Q: The target is a LysR family transcriptional regulator from Gammaproteobacteria, with this sequence: MIQLHDVDLKLLRVFTTIVRCGGFSAAQAALNAGQSTISEQMTHLETRLGVKLCQRGRSGFRLTEQGVAIHEATLRLLSAVV

The starting minibinder is: DEILDAALDIFEEAISEEFESISEMMQAVTEKAERAAERLARESGMSRREVTALLELSAIAMILYYMNRRRR

A: All structures here, and all verdicts on whether binding improves, weakens or holds, are computed rather than measured.

Q: What does L4Q do in the binder's first helix?

A: Its predicted effect is positive. Binder Leu4 has no steady contact with the target, whereas Gln4 lies against target Gln3 and hydrogen bonds to it. An amide can pair with another amide as leucine cannot, which probably explains the gain. This variant becomes the template, the best design so far, on which new substitutions are made.

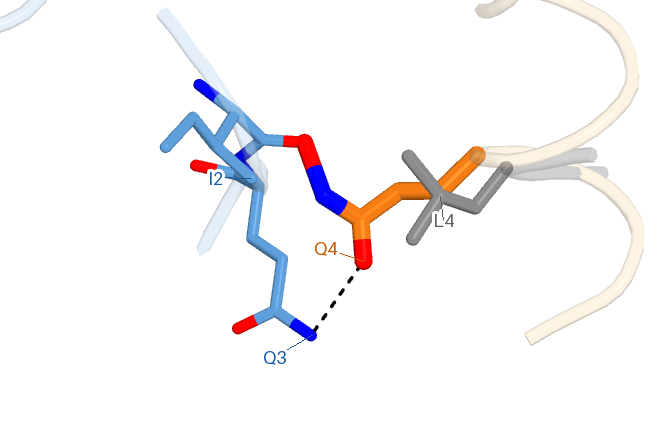
L4Q is shown with target Ile2 and Gln3, with the old side chain in gray, the new one in orange and target residues in blue. Each close-up shows one of several predicted models, with close polar atoms joined by dashes; only those that persist from model to model count as bonds in the text.

Q: What about L54I with Y65I, both in the third helix?

A: The predicted effect is strongly negative, and the template stays. In the template, binder Leu54 rests on target Leu77, and binder Tyr65 on target Gly50. The variant cannot be placed reliably, so its contacts are unknown. Isoleucine branches close to the backbone and may fit one of these spots poorly, but neither substitution can be singled out.

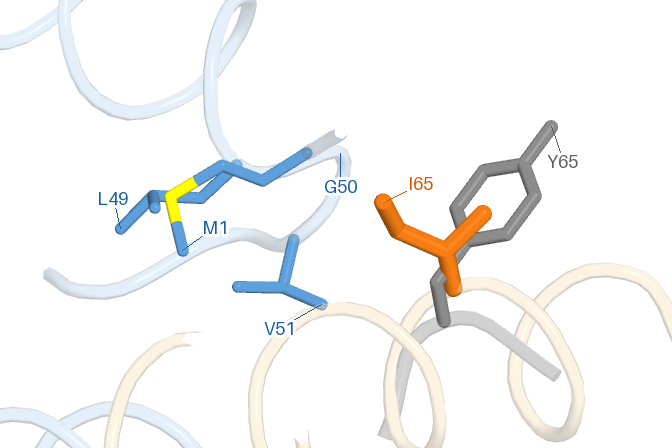
Y65I is shown with target Met1, Leu49, Gly50 and Val51, with the variant laid onto the template's pose.

Q: How does L57M fare in the same helix?

A: It has a negative predicted effect. Binder Leu57 sits among target Leu4, Ile70 and Ala73. Methionine keeps target Leu4 and Ala73 and reaches Leu12, Thr74 and Leu77, but leaves Ile70, while binder Glu50 loses target Val81. Wider reach need not mean a better fit, and the more compact leucine may suit this hydrophobic patch better. Leu57 is retained.

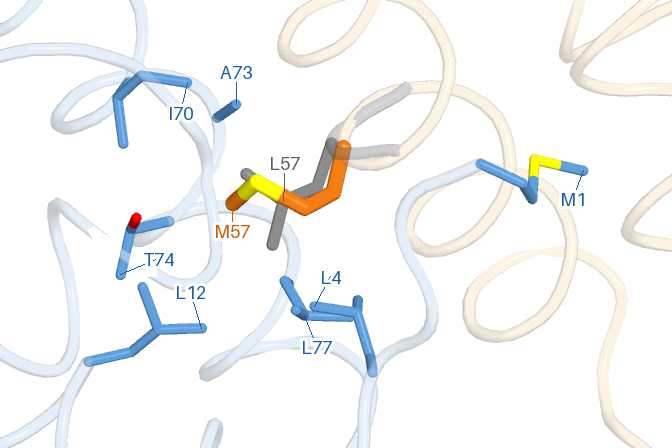
L57M is shown among target Met1, Leu4, Leu12, Ile70, Ala73, Thr74 and Leu77.

Q: And M26W, in the second helix?

A: The predicted effect is negative, so methionine stays. Binder Met26 lies across target Ala69 and Glu72, but with tryptophan no dependable binding arrangement emerges. The rigid double ring may be too bulky for a spot that accommodates a flexible chain.

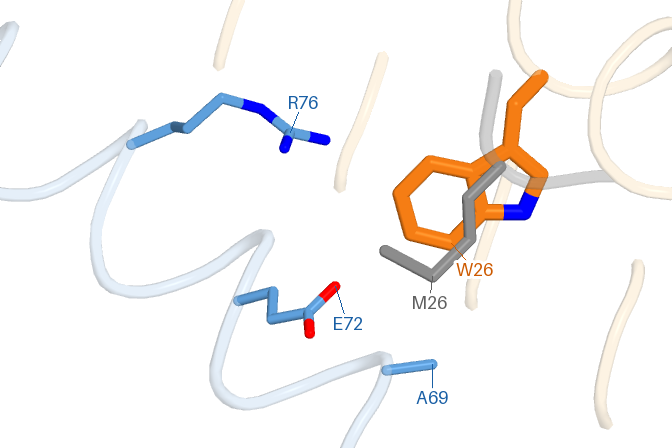
M26W is shown with target Ala69, Glu72 and Arg76.

Q: What happens when Q4I in the first helix accompanies L64W in the third?

A: Together they have a strongly negative predicted effect, and neither is kept. Isoleucine cannot form binder Gln4's hydrogen bond to target Gln3, and tryptophan may crowd the place where binder Leu64 meets target Gln66 and Ile70. The variant's position on the target is uncertain, so both explanations are inferences.

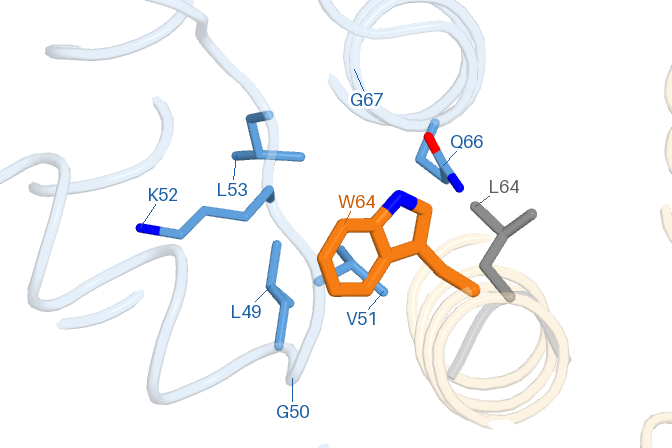
L64W is shown with target Leu49, Gly50, Val51, Lys52, Leu53, Gln66 and Gly67, with the variant superimposed on the template's pose.

Q: What comes of pairing M26F with E56G?

A: A large negative effect is predicted, leaving the template as it is. Binder Glu56, in the third helix, forms a salt bridge with target Arg76, and binder Met26 touches target Ala69 and Glu72. The variant yields no trustworthy pose. Glycine removes the charge and tends to destabilize helices, making it a plausible cause, though this pair does not isolate it.

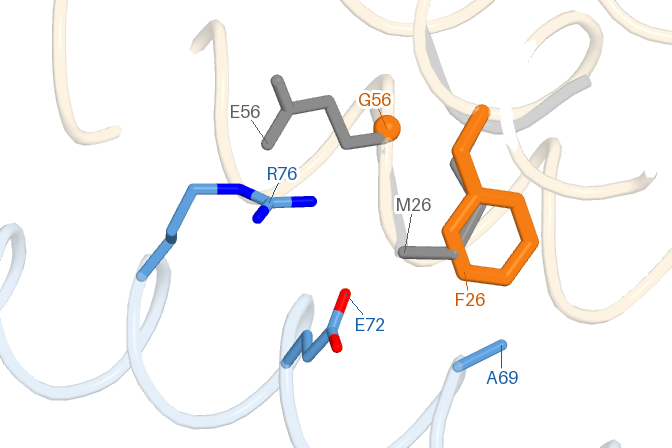
M26F and E56G are shown with target Ala69, Glu72 and Arg76, with the variant laid onto the template's pose.

Q: And M26V together with L57Q?

A: This pair's predicted effect is strongly negative, and it is dropped. No reliable complex is available to show new contacts. Valine may fall short of target Ala69 and Glu72, which binder Met26 reaches, while glutamine puts a polar group where binder Leu57 meets the nonpolar target residues Leu4, Ile70 and Ala73. Either or both could be responsible.

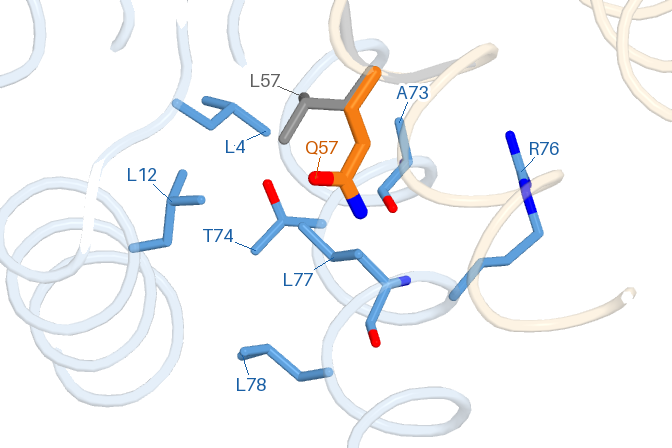
L57Q is shown with target Leu4, Leu12, Ala73, Thr74, Arg76, Leu77 and Leu78, with the variant overlaid on the template's pose.

Q: What does M62S do in the third helix?

A: The predicted effect is positive. Binder Met62 only grazes target Met1, whereas the smaller serine settles against it. Binder Phe11 now meets target Met1 too, and binder Ser58 gains a hydrogen bond to the backbone of target Ile2. Removing bulk seems to let the target's N-terminus lie closer. Ser62 joins Gln4 in the template.

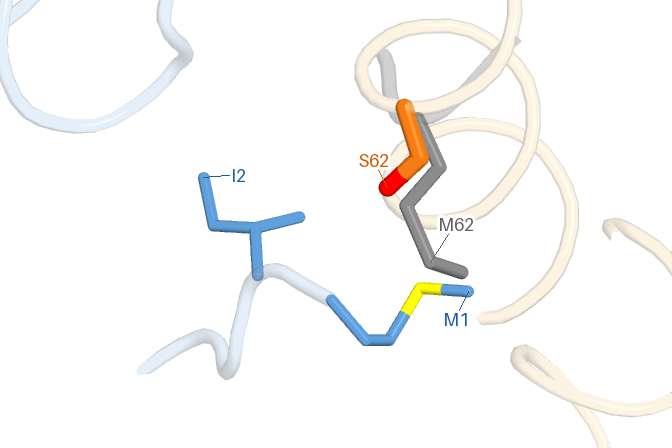
M62S is shown with target Met1 and Ile2.

Q: How about I60L, nearby?

A: Here the predicted effect is negative, and isoleucine remains. Binder Ile60 lightly brushes target Ile70, Ala73 and Arg76, while leucine makes firmer contact with target Ala69 and Ile70. These contacts do not explain the loss.

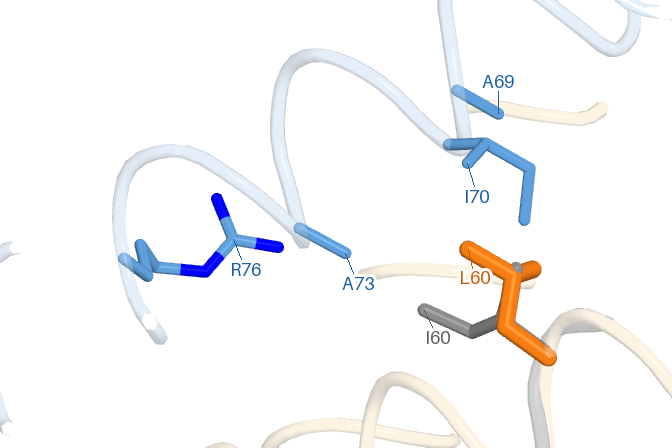
I60L is shown with target Ala69, Ile70, Ala73 and Arg76.

Q: And D1L, in the loop at the binder's N-terminus?

A: Its predicted effect is negative, so Asp1 stays. Neither residue holds a steady contact with the target, so the interface offers no explanation. Aspartate often stabilizes the start of a helix, and the cost may lie within the binder itself.

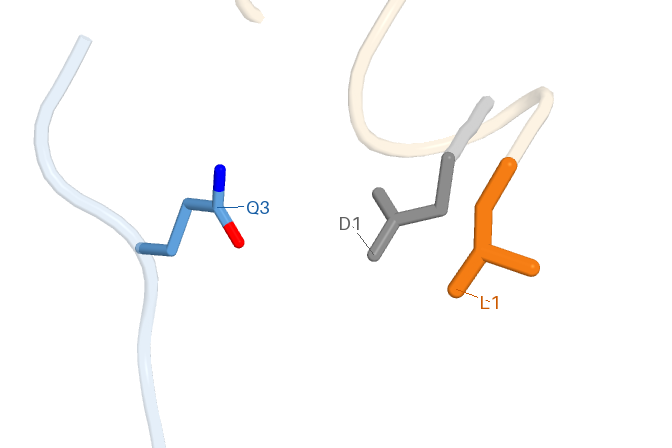
D1L is shown with target Gln3.

Q: What happens with E56M?

A: The predicted effect is strongly negative. Methionine still lies against target Arg76 but cannot form the salt bridge that binder Glu56 makes. Binder Glu34 picks up a salt bridge to that arginine, and binder Ala53 also touches it, yet these apparently do not compensate. This suggests that the negative charge matters specifically at position 56, and the template keeps it.

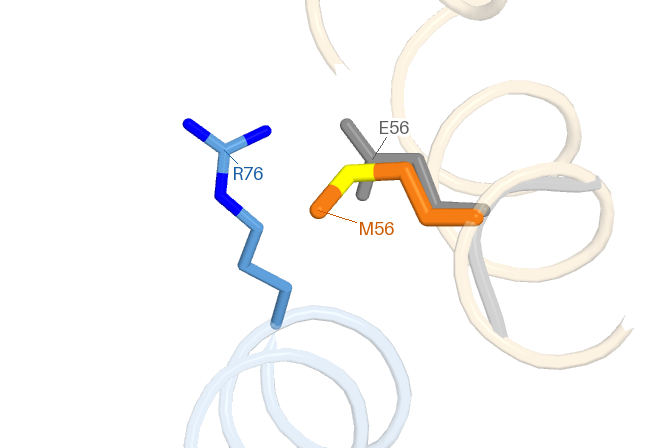
E56M is shown with target Arg76.

Q: What about L8Y in the first helix, combined with L64V?

A: The pair has a large negative predicted effect and is not carried forward. Binder Tyr8 touches target Met1, as leucine does. Binder Val64 keeps Leu64's contacts with target Gln66 and Ile70 and adds Val51, while binder Ile22 gains target Ala69. The contacts leave the decline unexplained. Valine's weaker preference for helices or tyrosine's bulk could contribute, but their effects cannot be separated.

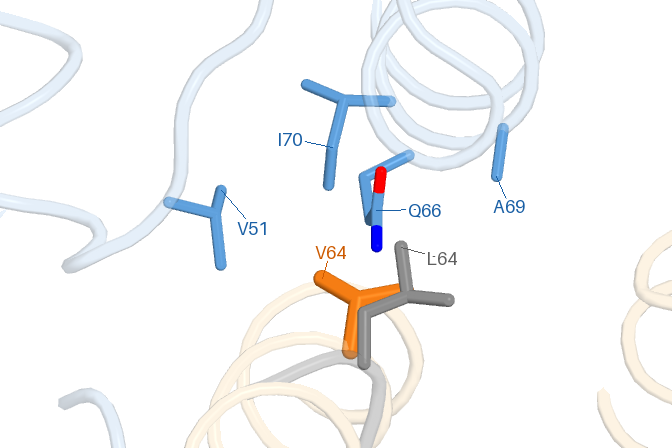
L64V is shown with target Val51, Gln66, Ala69 and Ile70.

Q: How do A61I and Y65A fare together in the third helix?

A: Their predicted effect is strongly positive. Binder Ala61 only skims target Ile2, Leu49, Val51 and Ile70, whereas isoleucine nestles against Ile2, Leu49 and Ile70. One turn along, binder Tyr65, which rests on target Gly50, gives way to an alanine in faint contact with target Leu49, Gly50 and Val51. Binder Leu57 also shifts from target Ile70 to Thr74.

Isoleucine probably fills a hydrophobic hollow, and losing the tyrosine ring may help it settle there, but the credit belongs to the pair. Both substitutions enter the template.

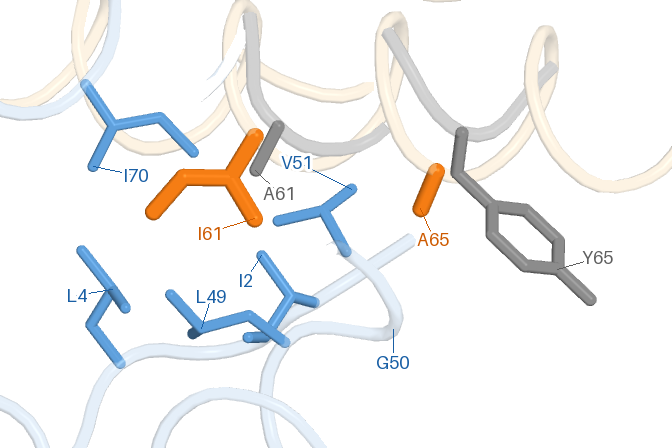
A61I and Y65A are shown with target Ile2, Leu4, Leu49, Gly50, Val51 and Ile70.

Q: What does E56K do?

A: A strongly negative effect is predicted, so Glu56 is retained. Lysine finds a salt bridge with target Glu72, but it places a positive charge beside target Arg76, the glutamate's former partner. Binder Ser58 also loses its hydrogen bond to the backbone of target Ile2. Trading attraction for repulsion is the likely cause, consistent with the glycine and methionine variants, which also lack the acid.

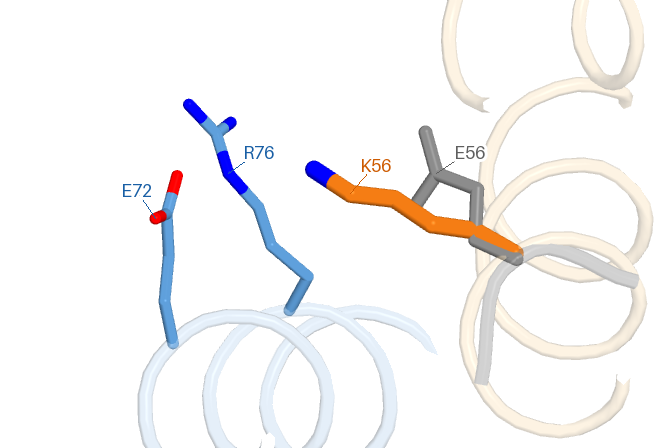
E56K is shown with target Glu72 and Arg76.

Q: And M26F in the second helix with A59V in the third?

A: The predicted effect is roughly neutral, and the template is unchanged. Binder Met26 contacts target Ala69 and Glu72, while phenylalanine only grazes Ala69, and binder Ile22 loses target Glu65. Binder residue 59 scarcely reaches target Met1 as either alanine or valine. Unless the substitutions offset each other, the second helix's contacts allow some latitude, which points toward E56G as the main liability in the earlier M26F pair.

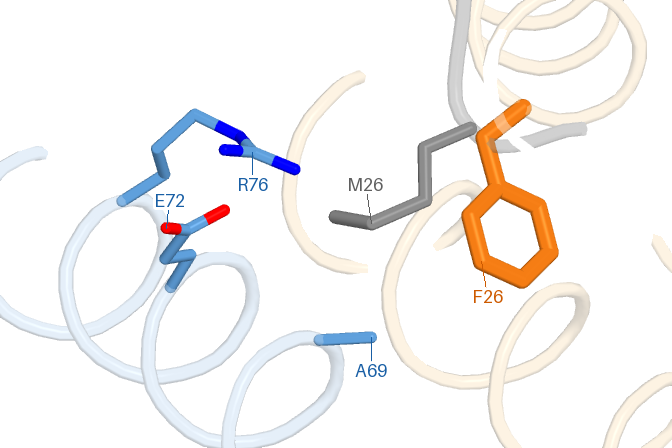
M26F is shown with target Ala69, Glu72 and Arg76.

Q: What is the effect of L8A?

A: Predicted binding is about the same. Binder Leu8 lies against target Met1, and alanine hardly reaches it. That contact seems dispensable, perhaps because binder Phe11 and Ser62 also meet target Met1 in the template. With no clear gain, Leu8 stays.

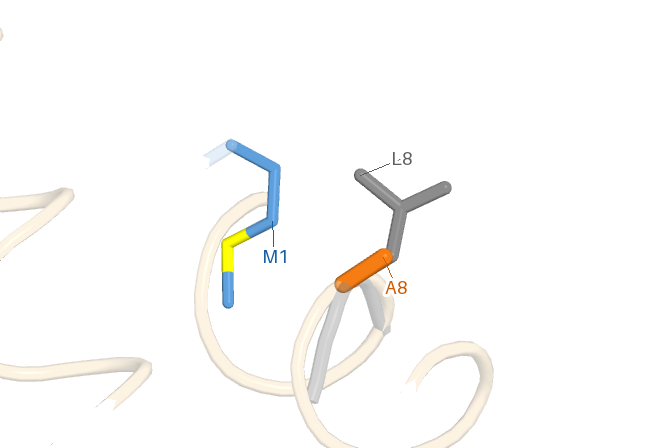
L8A is shown with target Met1.

Q: Which design is best overall?

A: It is the template carrying L4Q, A61I, M62S and Y65A. Its predicted binding is far better than the starting design's, and its interface is modelled with confidence. Its sequence is: DEIQDAALDIFEEAISEEFESISEMMQAVTEKAERAAERLARESGMSRREVTALLELSAIISILAYMNRRRR

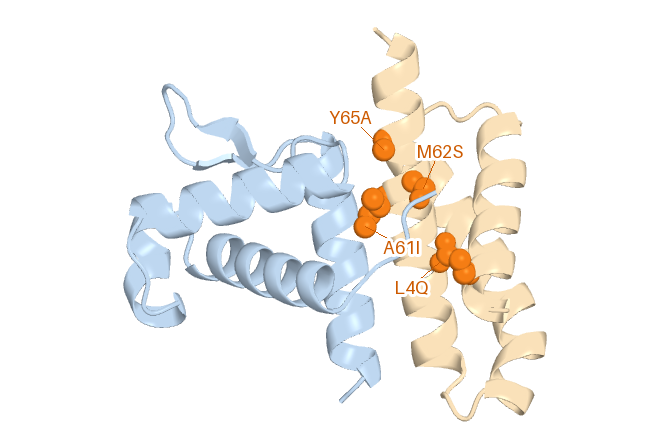
The whole final complex is shown with the target in pale blue, the binder in pale orange and the side chains that differ from the start as orange spheres.

Q: What does this target want from a binder?

A: The predictions favor an aliphatic face on the binder's third helix. Binder Ile61 meets target Ile2, Leu49 and Ile70, and is favored in combination with a small Ala65. Binder Leu57 covers target Leu4, Ala73 and Thr74, binder Ala53 and Leu54 cover target Leu77, and binder Leu64 rests on target Gln66 and Ile70. Beside this face, position 56 calls for a glutamate to pair with target Arg76.

Along the target's N-terminus, the predictions favor small or polar partners. In the final design, binder Ser58 and Ser62 both hydrogen bond to the backbone of target Ile2. Binder Gln4 lies against target Gln3, though its earlier hydrogen bond is no longer seen, and binder Phe11 adds nonpolar contact with target Met1. Binder position 8 tolerates alanine, and position 26 tolerates phenylalanine, at least alongside Val59.

The predictions argue against removing or reversing the binder's charge at 56, placing tryptophan at 26, and making even the conservative swaps L57M and I60L. Replacing binder Leu54 or Leu64 also looks risky, although that evidence comes only from paired substitutions.